Fitting an antibody Fv to a bacterial prophage protein

The site on this bacterial prophage protein posed a mixed chemical problem. Its helical surface set aromatic and aliphatic side chains among lysines and arginines, with a tyrosine-bearing loop nearby, so a binder had to cover greasy patches while accommodating positive charge. All structures and outcomes below came from computation, not experiment.

Target sequence: MKSIELTPLQPKRNQLAAVACKIFGHKYRLTKRYQSHLKEFECTHCKKQYTLDGYGHYTPLTPKMRRINEVYENFYITKMSRTS

Starting Fv: VH: QVQLQQSGAELVKPGASVKISCKASGYTFTSYYMNWVKQRPGKGLEWIGQIDPGDGDTNYNGKFKGKATLTADKSSSTAYMQFSSLTSEDSAVYFCARNLLGPFGGMGYWGQGTTLTVSS VL: DIQMTQTTSSLSASLGDRVSISCRASQDIDVFLNWYQQKPDGTVKLLIHYEDDLHSGVPSRFSGSGFGTDYSLTITNLEQEDIATYFCQQSLKTPLTFGAGTKLEIK

A model of the two together, with the target as the first chain:
């Protein structure tokens, strides 16, 4: 009887690409541009998502960073609408 | 290297006006909000307001609205805070402090402070 | 306005100790909580932004935690240079507001 190993025998593709990105760096593609000029990206190899931190550097797009981007966007939209 | 250099100490009489400067270097002046913060001796920090040097837009703490006026000069990369109708309650150290990117980032870089003394 | 409360105004600790400084917001401020250090000479530095993110150049013995209305700054392996006053600050809504500060002294 063949053992039922429900886990993959090989690493998932994203896990292999993640190791390669650690060695060779990420290649970023723009996935979202906010009206406030904030941007979100994904790596074309490992598909991990990124944004820019408070220093202008790429940082993982965690749920926390997404909330920060969205709060800033709402502030920006409100600021721009006050001139009407 | 980001630097914020503030103007020197001021000794003024009640009822006078004063203008404190904050000269910025080491970054694109118009890309970041500049904040102003008050600290009375032995007391905590109090936010006065902020200015976007790119377009001159300001946000004030209501407590300081009408008291403080924030401006910025893009050509000299200098932010200013002017006080009017000074009283002894305005005696404090005043800091300029630049945000990280966006208005909700921390105040990542601080000037050295300017001591204002209002004395009869 | 969002009120920030630091109930401990001062505390003393020994070199090498671990201390925690508490801060409470009058309403939920999510991750929009910063921590600052003011040295005795008056210089102010950002330590933590967005609740638990270390500012560039800050030693890893500093850490932030919390959620909602209750936040803490933790300092491990206290060093002489950690003699300072520590302020929390919310950045969710204007006016931006600070706690009253907690003065840390080292025996």
């Amino acid at each position: 009887m063949k053992s039922i190993e429900l886990t993959p025998l090989q690493p998932k593709r994203n896990q292999l690409a993640a190791v390669a990105c650690k060695i060779f760096g990420h290649k970023y593609r723009l996935t979202k541009r906010y009206q406030s000029h904030l941007k979100e990206f994904e790596c074309t190899h490992c598909k991990k998502q990124y944004t820019l931190d408070g220093y202008g550097h790429y940082t993982p797009l965690t749920p926390k960073m997404r909330r920060i981007n969205e709060v800033y966007e709402n502030f920006y939209i409100t600021k721009m609408s006050r001139t009407s | 290297q980001v630097q914020l250099q503030q103007s020197g100490a001021e000794l003024v009489k009640p009822g006078a006006s004063v203008k404190i400067s904050c000269k910025a270097s080491g970054y694109t002046f118009t890309s970041y909000y500049m904040n102003w913060v008050k600290q009375r001796p032995g007391k905590g920090l109090e936010w006065i307001g902020q200015i976007d040097p790119g377009d001159g837009d300001t946000n004030y703490n209501g407590k300081f609205k009408g008291k403080a006026t924030l401006t910025a000069d893009k050509s000299s990369s200098t932010a200013y805070m002017q006080f009017s109708s000074l009283t002894s309650e305005d005696s404090a150290v005043y800091f300029c402090a630049r945000n990280l990117l966006g208005p909700f980032g921390g105040m990542g870089y601080w000037g050295q402070g300017t001591t204002l003394t209002v004395s009869s | 306005d969002i009120q920030m409360t630091q109930t401990t105004s001062s505390l003393s600790a020994s070199l090498g100790d671990r201390v925690s400084i508490s801060c409470r917001a009058s309403q939920d401020i999510d991750v929009f909580l910063n921590w600052y250090q003011q040295k005795p000479d008056g210089t102010v530095k950002l330590l933590i932004h967005y609740e638990d993110d270390l500012h560039s150049g800050v030693p890893s013995r500093f850490s932030g935690s919390g959620f909602g209305t209750d936040y803490s700054l933790t300092i491990t392996n206290l060093e002489q240079e950690d003699i300072a006053t520590y302020f929390c600050q919310q950045s969710l809504k204007t006016p931006l507001t600070f706690g009253a500060g907690t003065k840390l002294e080292i025996k």

Numbering ran sequentially along each chain. Binder residues are labelled heavy or light, and their contact partners belong to the target. Each round was compared with the reference, the best design up to that point.

Round 1. With heavy F104P + light Y50F + light D53Y in place, predicted binding rose. In CDR-H3, heavy F104 had touched only F75, whereas proline also reached V71 and Y72. In CDR-L2, light F50 kept the backbone hydrogen bond to K64 and the packing on I68, while light Y53 traded a salt bridge with K64 for packing against K64 and M65. Light E51 took up a bridge to K64, though heavy Y33 and D57 lost their polar links to K79. Broader hydrophobic coverage plausibly helped, but no single substitution could be credited. All three entered the reference.

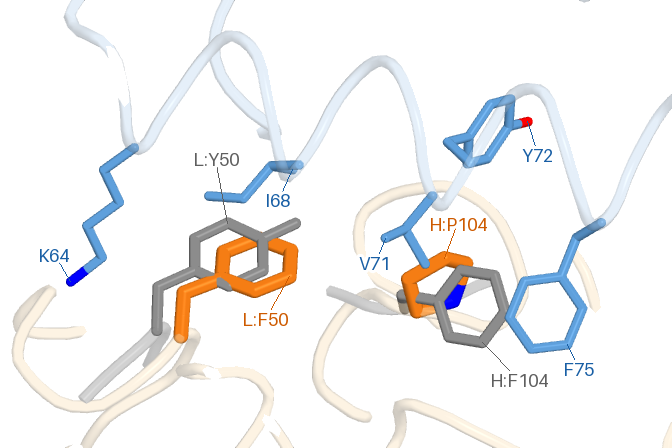
Heavy F104P and light Y50F beside target K64, I68, V71, Y72 and F75, with old side chains gray, new ones orange and target residues blue. Dashes in these pictures mark polar contacts in a single prediction; the discussion ignores those that don't recur across predictions.

Round 2. Once heavy Y33W + heavy D57P + light D30E were introduced, the Fv became a far weaker predicted binder. Heavy Y33 had grazed K79, heavy D57 had packed against K79 and paired with R82, and light D30 had paired with R67. The variant could not be placed reliably on the target, so its contacts were unknown. Losing an acid and constraining CDR-H2 with proline were possible causes.

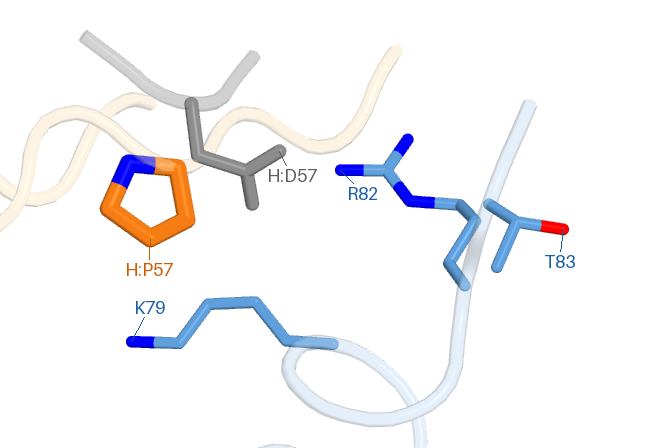
Heavy D57P with target K79, R82 and T83.

Round 3. Swapping in heavy G108A gave a stronger predicted binder. Neither glycine nor alanine at this CDR-H3 position made lasting contact with the target, but heavy L100 regained packing against G54 that had been lost in round 1. Alanine restricts the backbone more than glycine and may have steadied the loop. The substitution was carried forward.

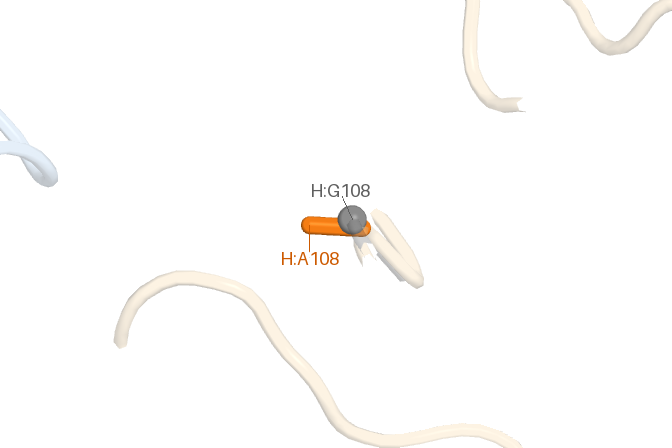
Heavy G108A, with no target residue near enough to be drawn.

Round 4. When heavy D55S + heavy L100G + heavy P104G were built in, the target was predicted to find the Fv a far looser partner. Heavy D55 had formed a salt bridge with K79, heavy L100 had covered G54 and Y55, and heavy P104 had lain against V71, Y72 and F75. No dependable bound structure emerged. The set removed charge and hydrophobic surface together, and the glycines probably loosened CDR-H3.

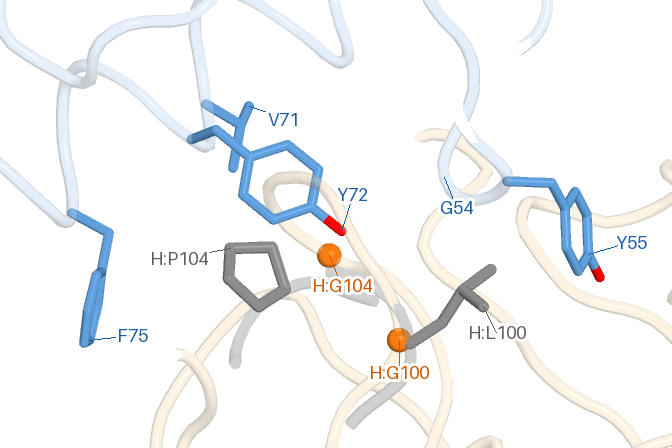
Heavy P104G and heavy L100G, overlaid on the reference pose, with target G54, Y55, V71, Y72 and F75.

Round 5. The entry for heavy D57M read unfavorable for computed binding. Methionine in CDR-H2 spread across K79, R82 and T83, and the heavy T58 backbone gained a hydrogen bond to R82, but the aspartate's salt bridge with R82 was gone. Extra packing apparently did not repay the lost charge pair.

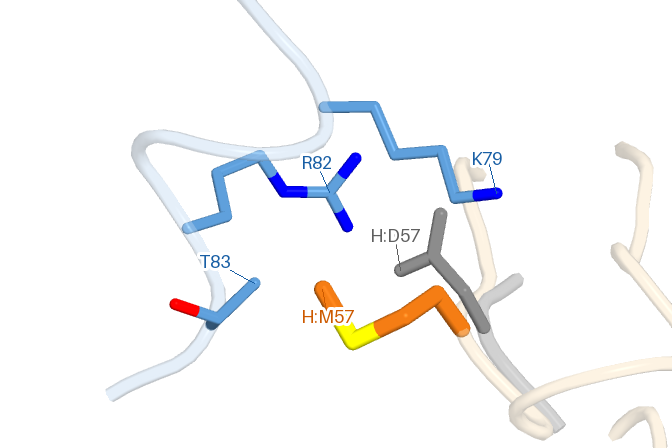
Heavy D57M with target K79, R82 and T83.

Round 6. With heavy D57S in place, predicted binding fell. Serine only brushed K79 and offered no charge to R82, although heavy Y33 and D52 now packed against K79. A large and a small neutral residue had both fallen short here, which suggested that the carboxylate mattered.

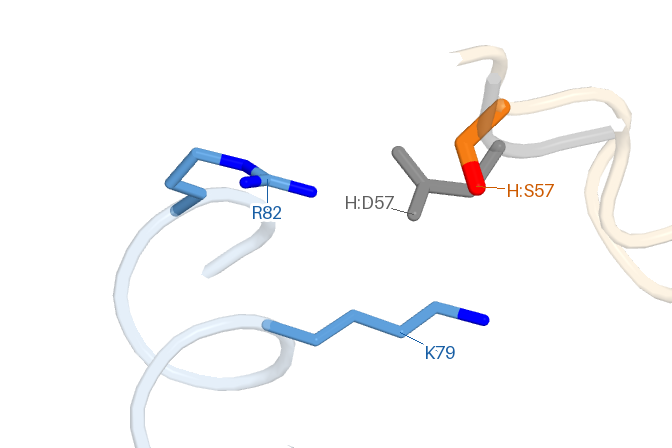
Heavy D57S with target K79 and R82.

Round 7. Once heavy Q50W was introduced, the Fv became a tighter binder in the model. Glutamine in CDR-H2 had hardly reached F75, whereas tryptophan packed against it, plausibly because a broad indole suits a phenyl ring better than a polar amide does. Light H49 also gained contact with Y55, while packing lapsed between heavy D57 and K79 and between light L92 and V71. The tryptophan joined the reference.

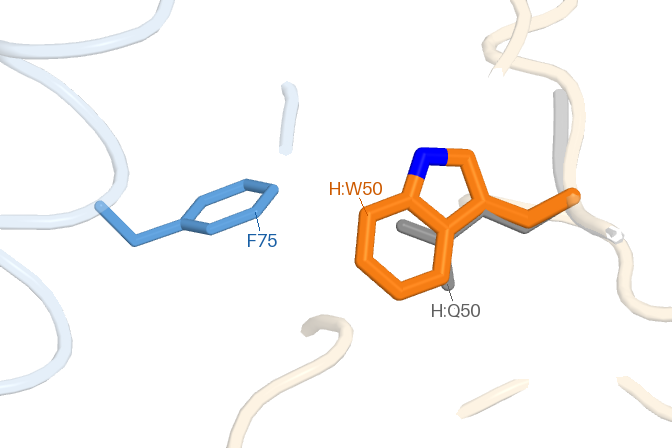
Heavy Q50W with target F75.

Round 8. Swapping in heavy Y33R + heavy D52L + light F32M left a far weaker predicted binder. Heavy Y33 had packed against F75 and hydrogen-bonded to K79; arginine bonded to Y72 instead. Heavy L52 lost the aspartate's bridge to K79, while light M32 kept the contacts with I68 and V71. The Fv shifted on the target, and despite some new contacts, the bridges from heavy D55 to K79 and heavy D57 to R82 broke. Adding a cation and removing an acid beside this basic patch probably contributed.

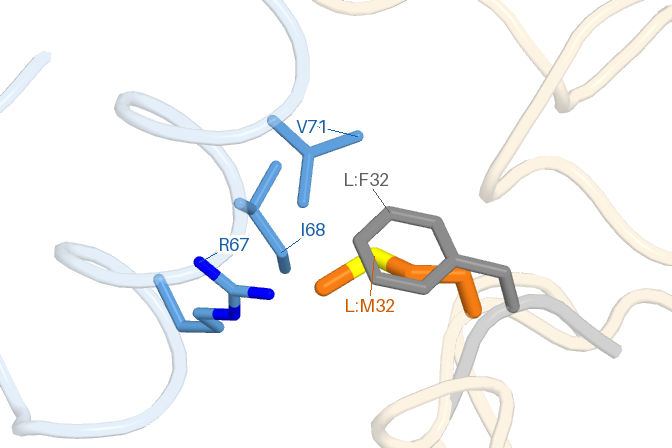
Light F32M with target R67, I68 and V71.

Round 9. When heavy T30W + heavy L100Y + light H49I were built in, the target met a looser partner by prediction. Heavy position 30 made no stable contact either way. Heavy Y100 kept the leucine's packing on G54 and Y55 and added a hydrogen bond to the G54 backbone. However, framework residue light I49 lost the histidine's contact with Y55, and light H55 stopped packing there too. Poorer enclosure of that ring may have outweighed the new bond.

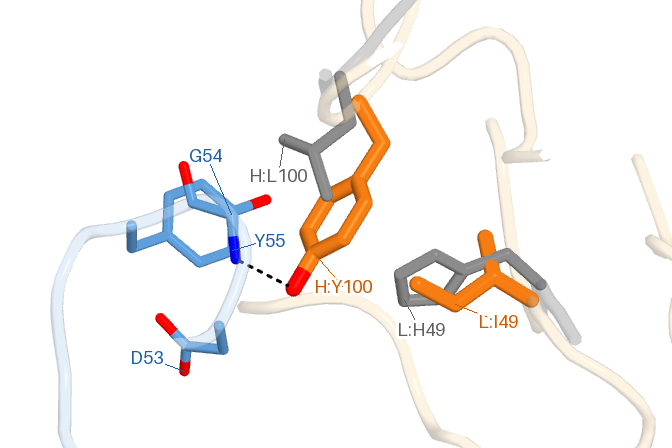
Heavy L100Y and light H49I with target D53, G54 and Y55.

Round 10. The entry for heavy L100G alone read unfavorable for predicted binding. Glycine scarcely reached G54 and Y55, which leucine had covered. The losses spread: heavy L101 left Y72, heavy P104 left F75, and light S56 lost its backbone hydrogen bond to Y55. Leucine therefore seemed to brace its surroundings. The drop was smaller than in round 4, implying that the other substitutions there had added to the damage.

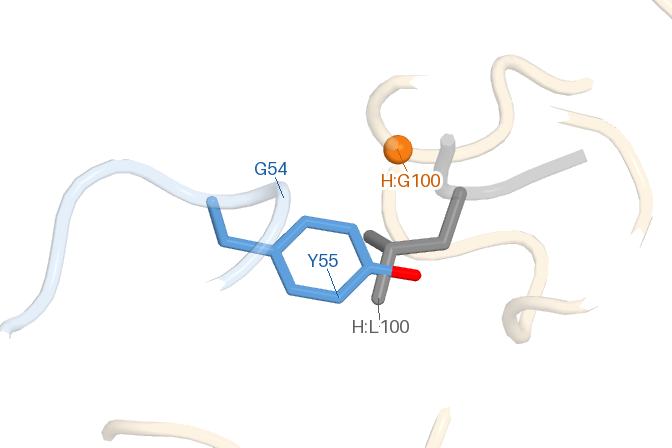
Heavy L100G with target G54 and Y55.

Round 11. With heavy S31N + heavy G54L + heavy P104Y in place, computed binding fell sharply. Heavy N31 lost the serine's faint contact with K2, and heavy position 54 had no steady partner before or after. Heavy Y104 retained Y72 and F75 but not V71, while light H49 came off Y55 and light F50 off Y72. Like the original phenylalanine, tyrosine seemed to fit less well than compact proline, although replacing the CDR-H2 glycine could also have strained that loop.

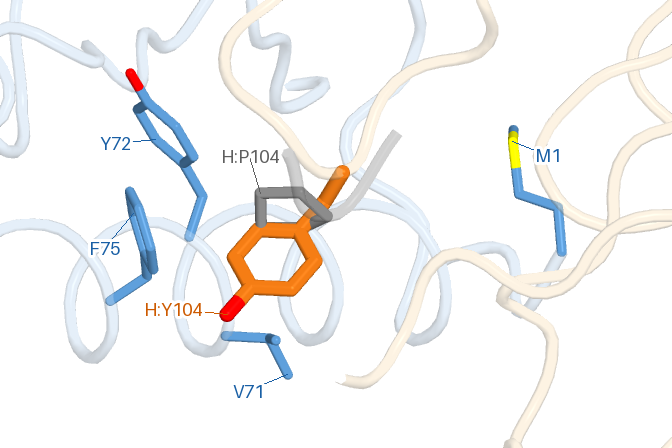
Heavy P104Y with target M1, V71, Y72 and F75.

Round 12. Once light V31D was introduced, the Fv became a much weaker modelled binder. Valine in CDR-L1 had packed against K64; aspartate hardly met it and formed no salt bridge. Light H49 also lost Y55. Light E51 and D52 already paired with K64, so another acid probably crowded like charges while removing a nonpolar surface for the lysine's hydrocarbon stem.

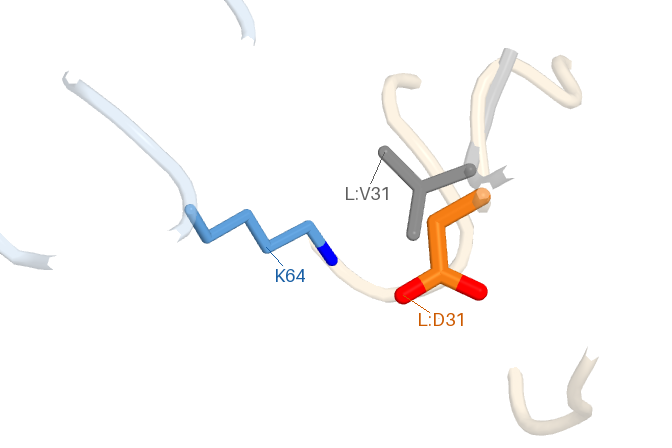
Light V31D with target K64.

Round 13. Swapping in light Y53W gave a weaker predicted binder. Tyrosine had rested against K64 and M65, whereas tryptophan kept M65 but exchanged K64 for target D53. The larger ring apparently sat less usefully beside that acid than tyrosine had along the lysine.

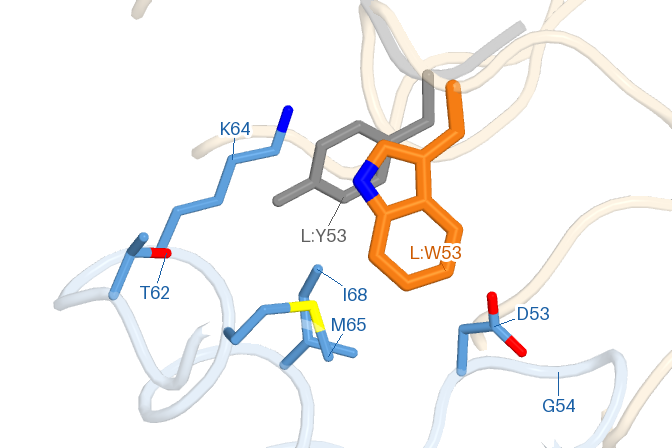
Light Y53W with target D53, G54, T62, K64, M65 and I68.

Round 14. When heavy P103I was built in, the target was predicted to find the Fv a much looser partner. Isoleucine touched F75 just as proline had, so its own contact did not explain the drop. Heavy Y33 and W50, however, both lost F75, and light H49 lost Y55. Proline's ring may have held CDR-H3 in a shape that let those aromatics close in.

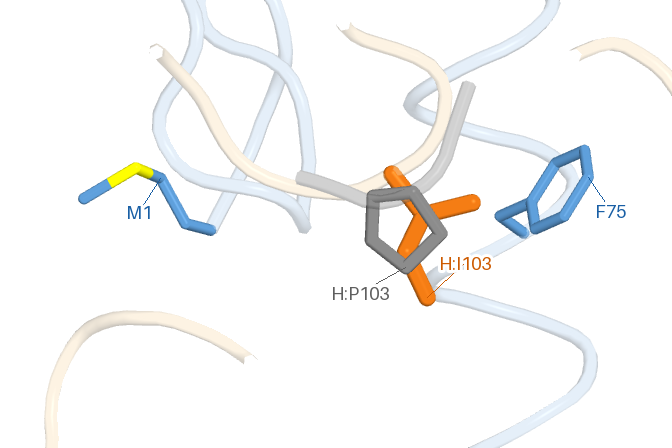
Heavy P103I with target M1 and F75.

Round 15. The entry for heavy D52E + light D30E + light F50W read unfavorable for computed binding. The longer acids kept their respective bridges to K79 and R67, and light W50 added M65 to the phenylalanine's contacts. Elsewhere, heavy Y33 lost its hydrogen bond to K79, heavy P104 left F75, and light H49 left Y55. Added bulk may have disturbed the wider fit, though no one substitution could be blamed.

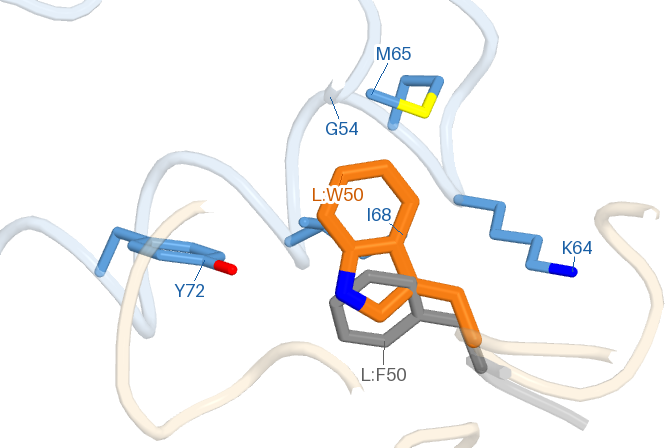
Light F50W with target G54, K64, M65, I68 and Y72.

The best design overall was the reference set in round 7, carrying heavy Q50W + heavy F104P + heavy G108A + light Y50F + light D53Y. Its predicted binding was far better than that of the starting Fv, and its interface was modelled with confidence.

Final Fv: VH: QVQLQQSGAELVKPGASVKISCKASGYTFTSYYMNWVKQRPGKGLEWIGWIDPGDGDTNYNGKFKGKATLTADKSSSTAYMQFSSLTSEDSAVYFCARNLLGPPGGMAYWGQGTTLTVSS VL: DIQMTQTTSSLSASLGDRVSISCRASQDIDVFLNWYQQKPDGTVKLLIHFEDYLHSGVPSRFSGSGFGTDYSLTITNLEQEDIATYFCQQSLKTPLTFGAGTKLEIK

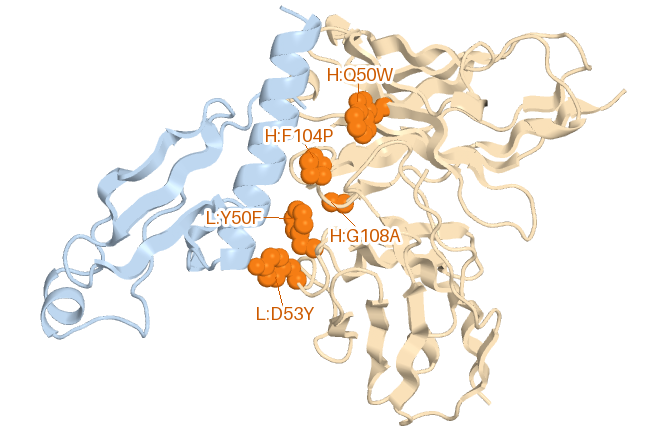
The whole final complex, with the target pale blue, the binder pale orange and side chains that differ from the start as orange spheres.

The predictions favored a closely fitted hydrophobic center over target I68, V71, Y72 and F75, built from prolines at heavy 103 and 104, leucine at heavy 101, and aromatics at heavy 33 and 50 and light 32 and 50. Alanine at heavy 108 appeared to help indirectly. Target Y55 was best enclosed by heavy L100 with light H49, H55 and S56. Around these patches, the favored design matched bases with acids: heavy D52 and D55 for K79, heavy D57 for R82, light D30 for R67, and light E51 and D52 for K64, which also took packing from light V31 and Y53.

The predictions disfavored neutralizing heavy D57, trimming heavy L100 to glycine, replacing heavy P103 with isoleucine, putting an acid at light 31 and enlarging light Y53 to tryptophan. Extra local contact generally did not pay when it cost a salt bridge with nothing to replace it, or loosened the packing around target Y55 and F75.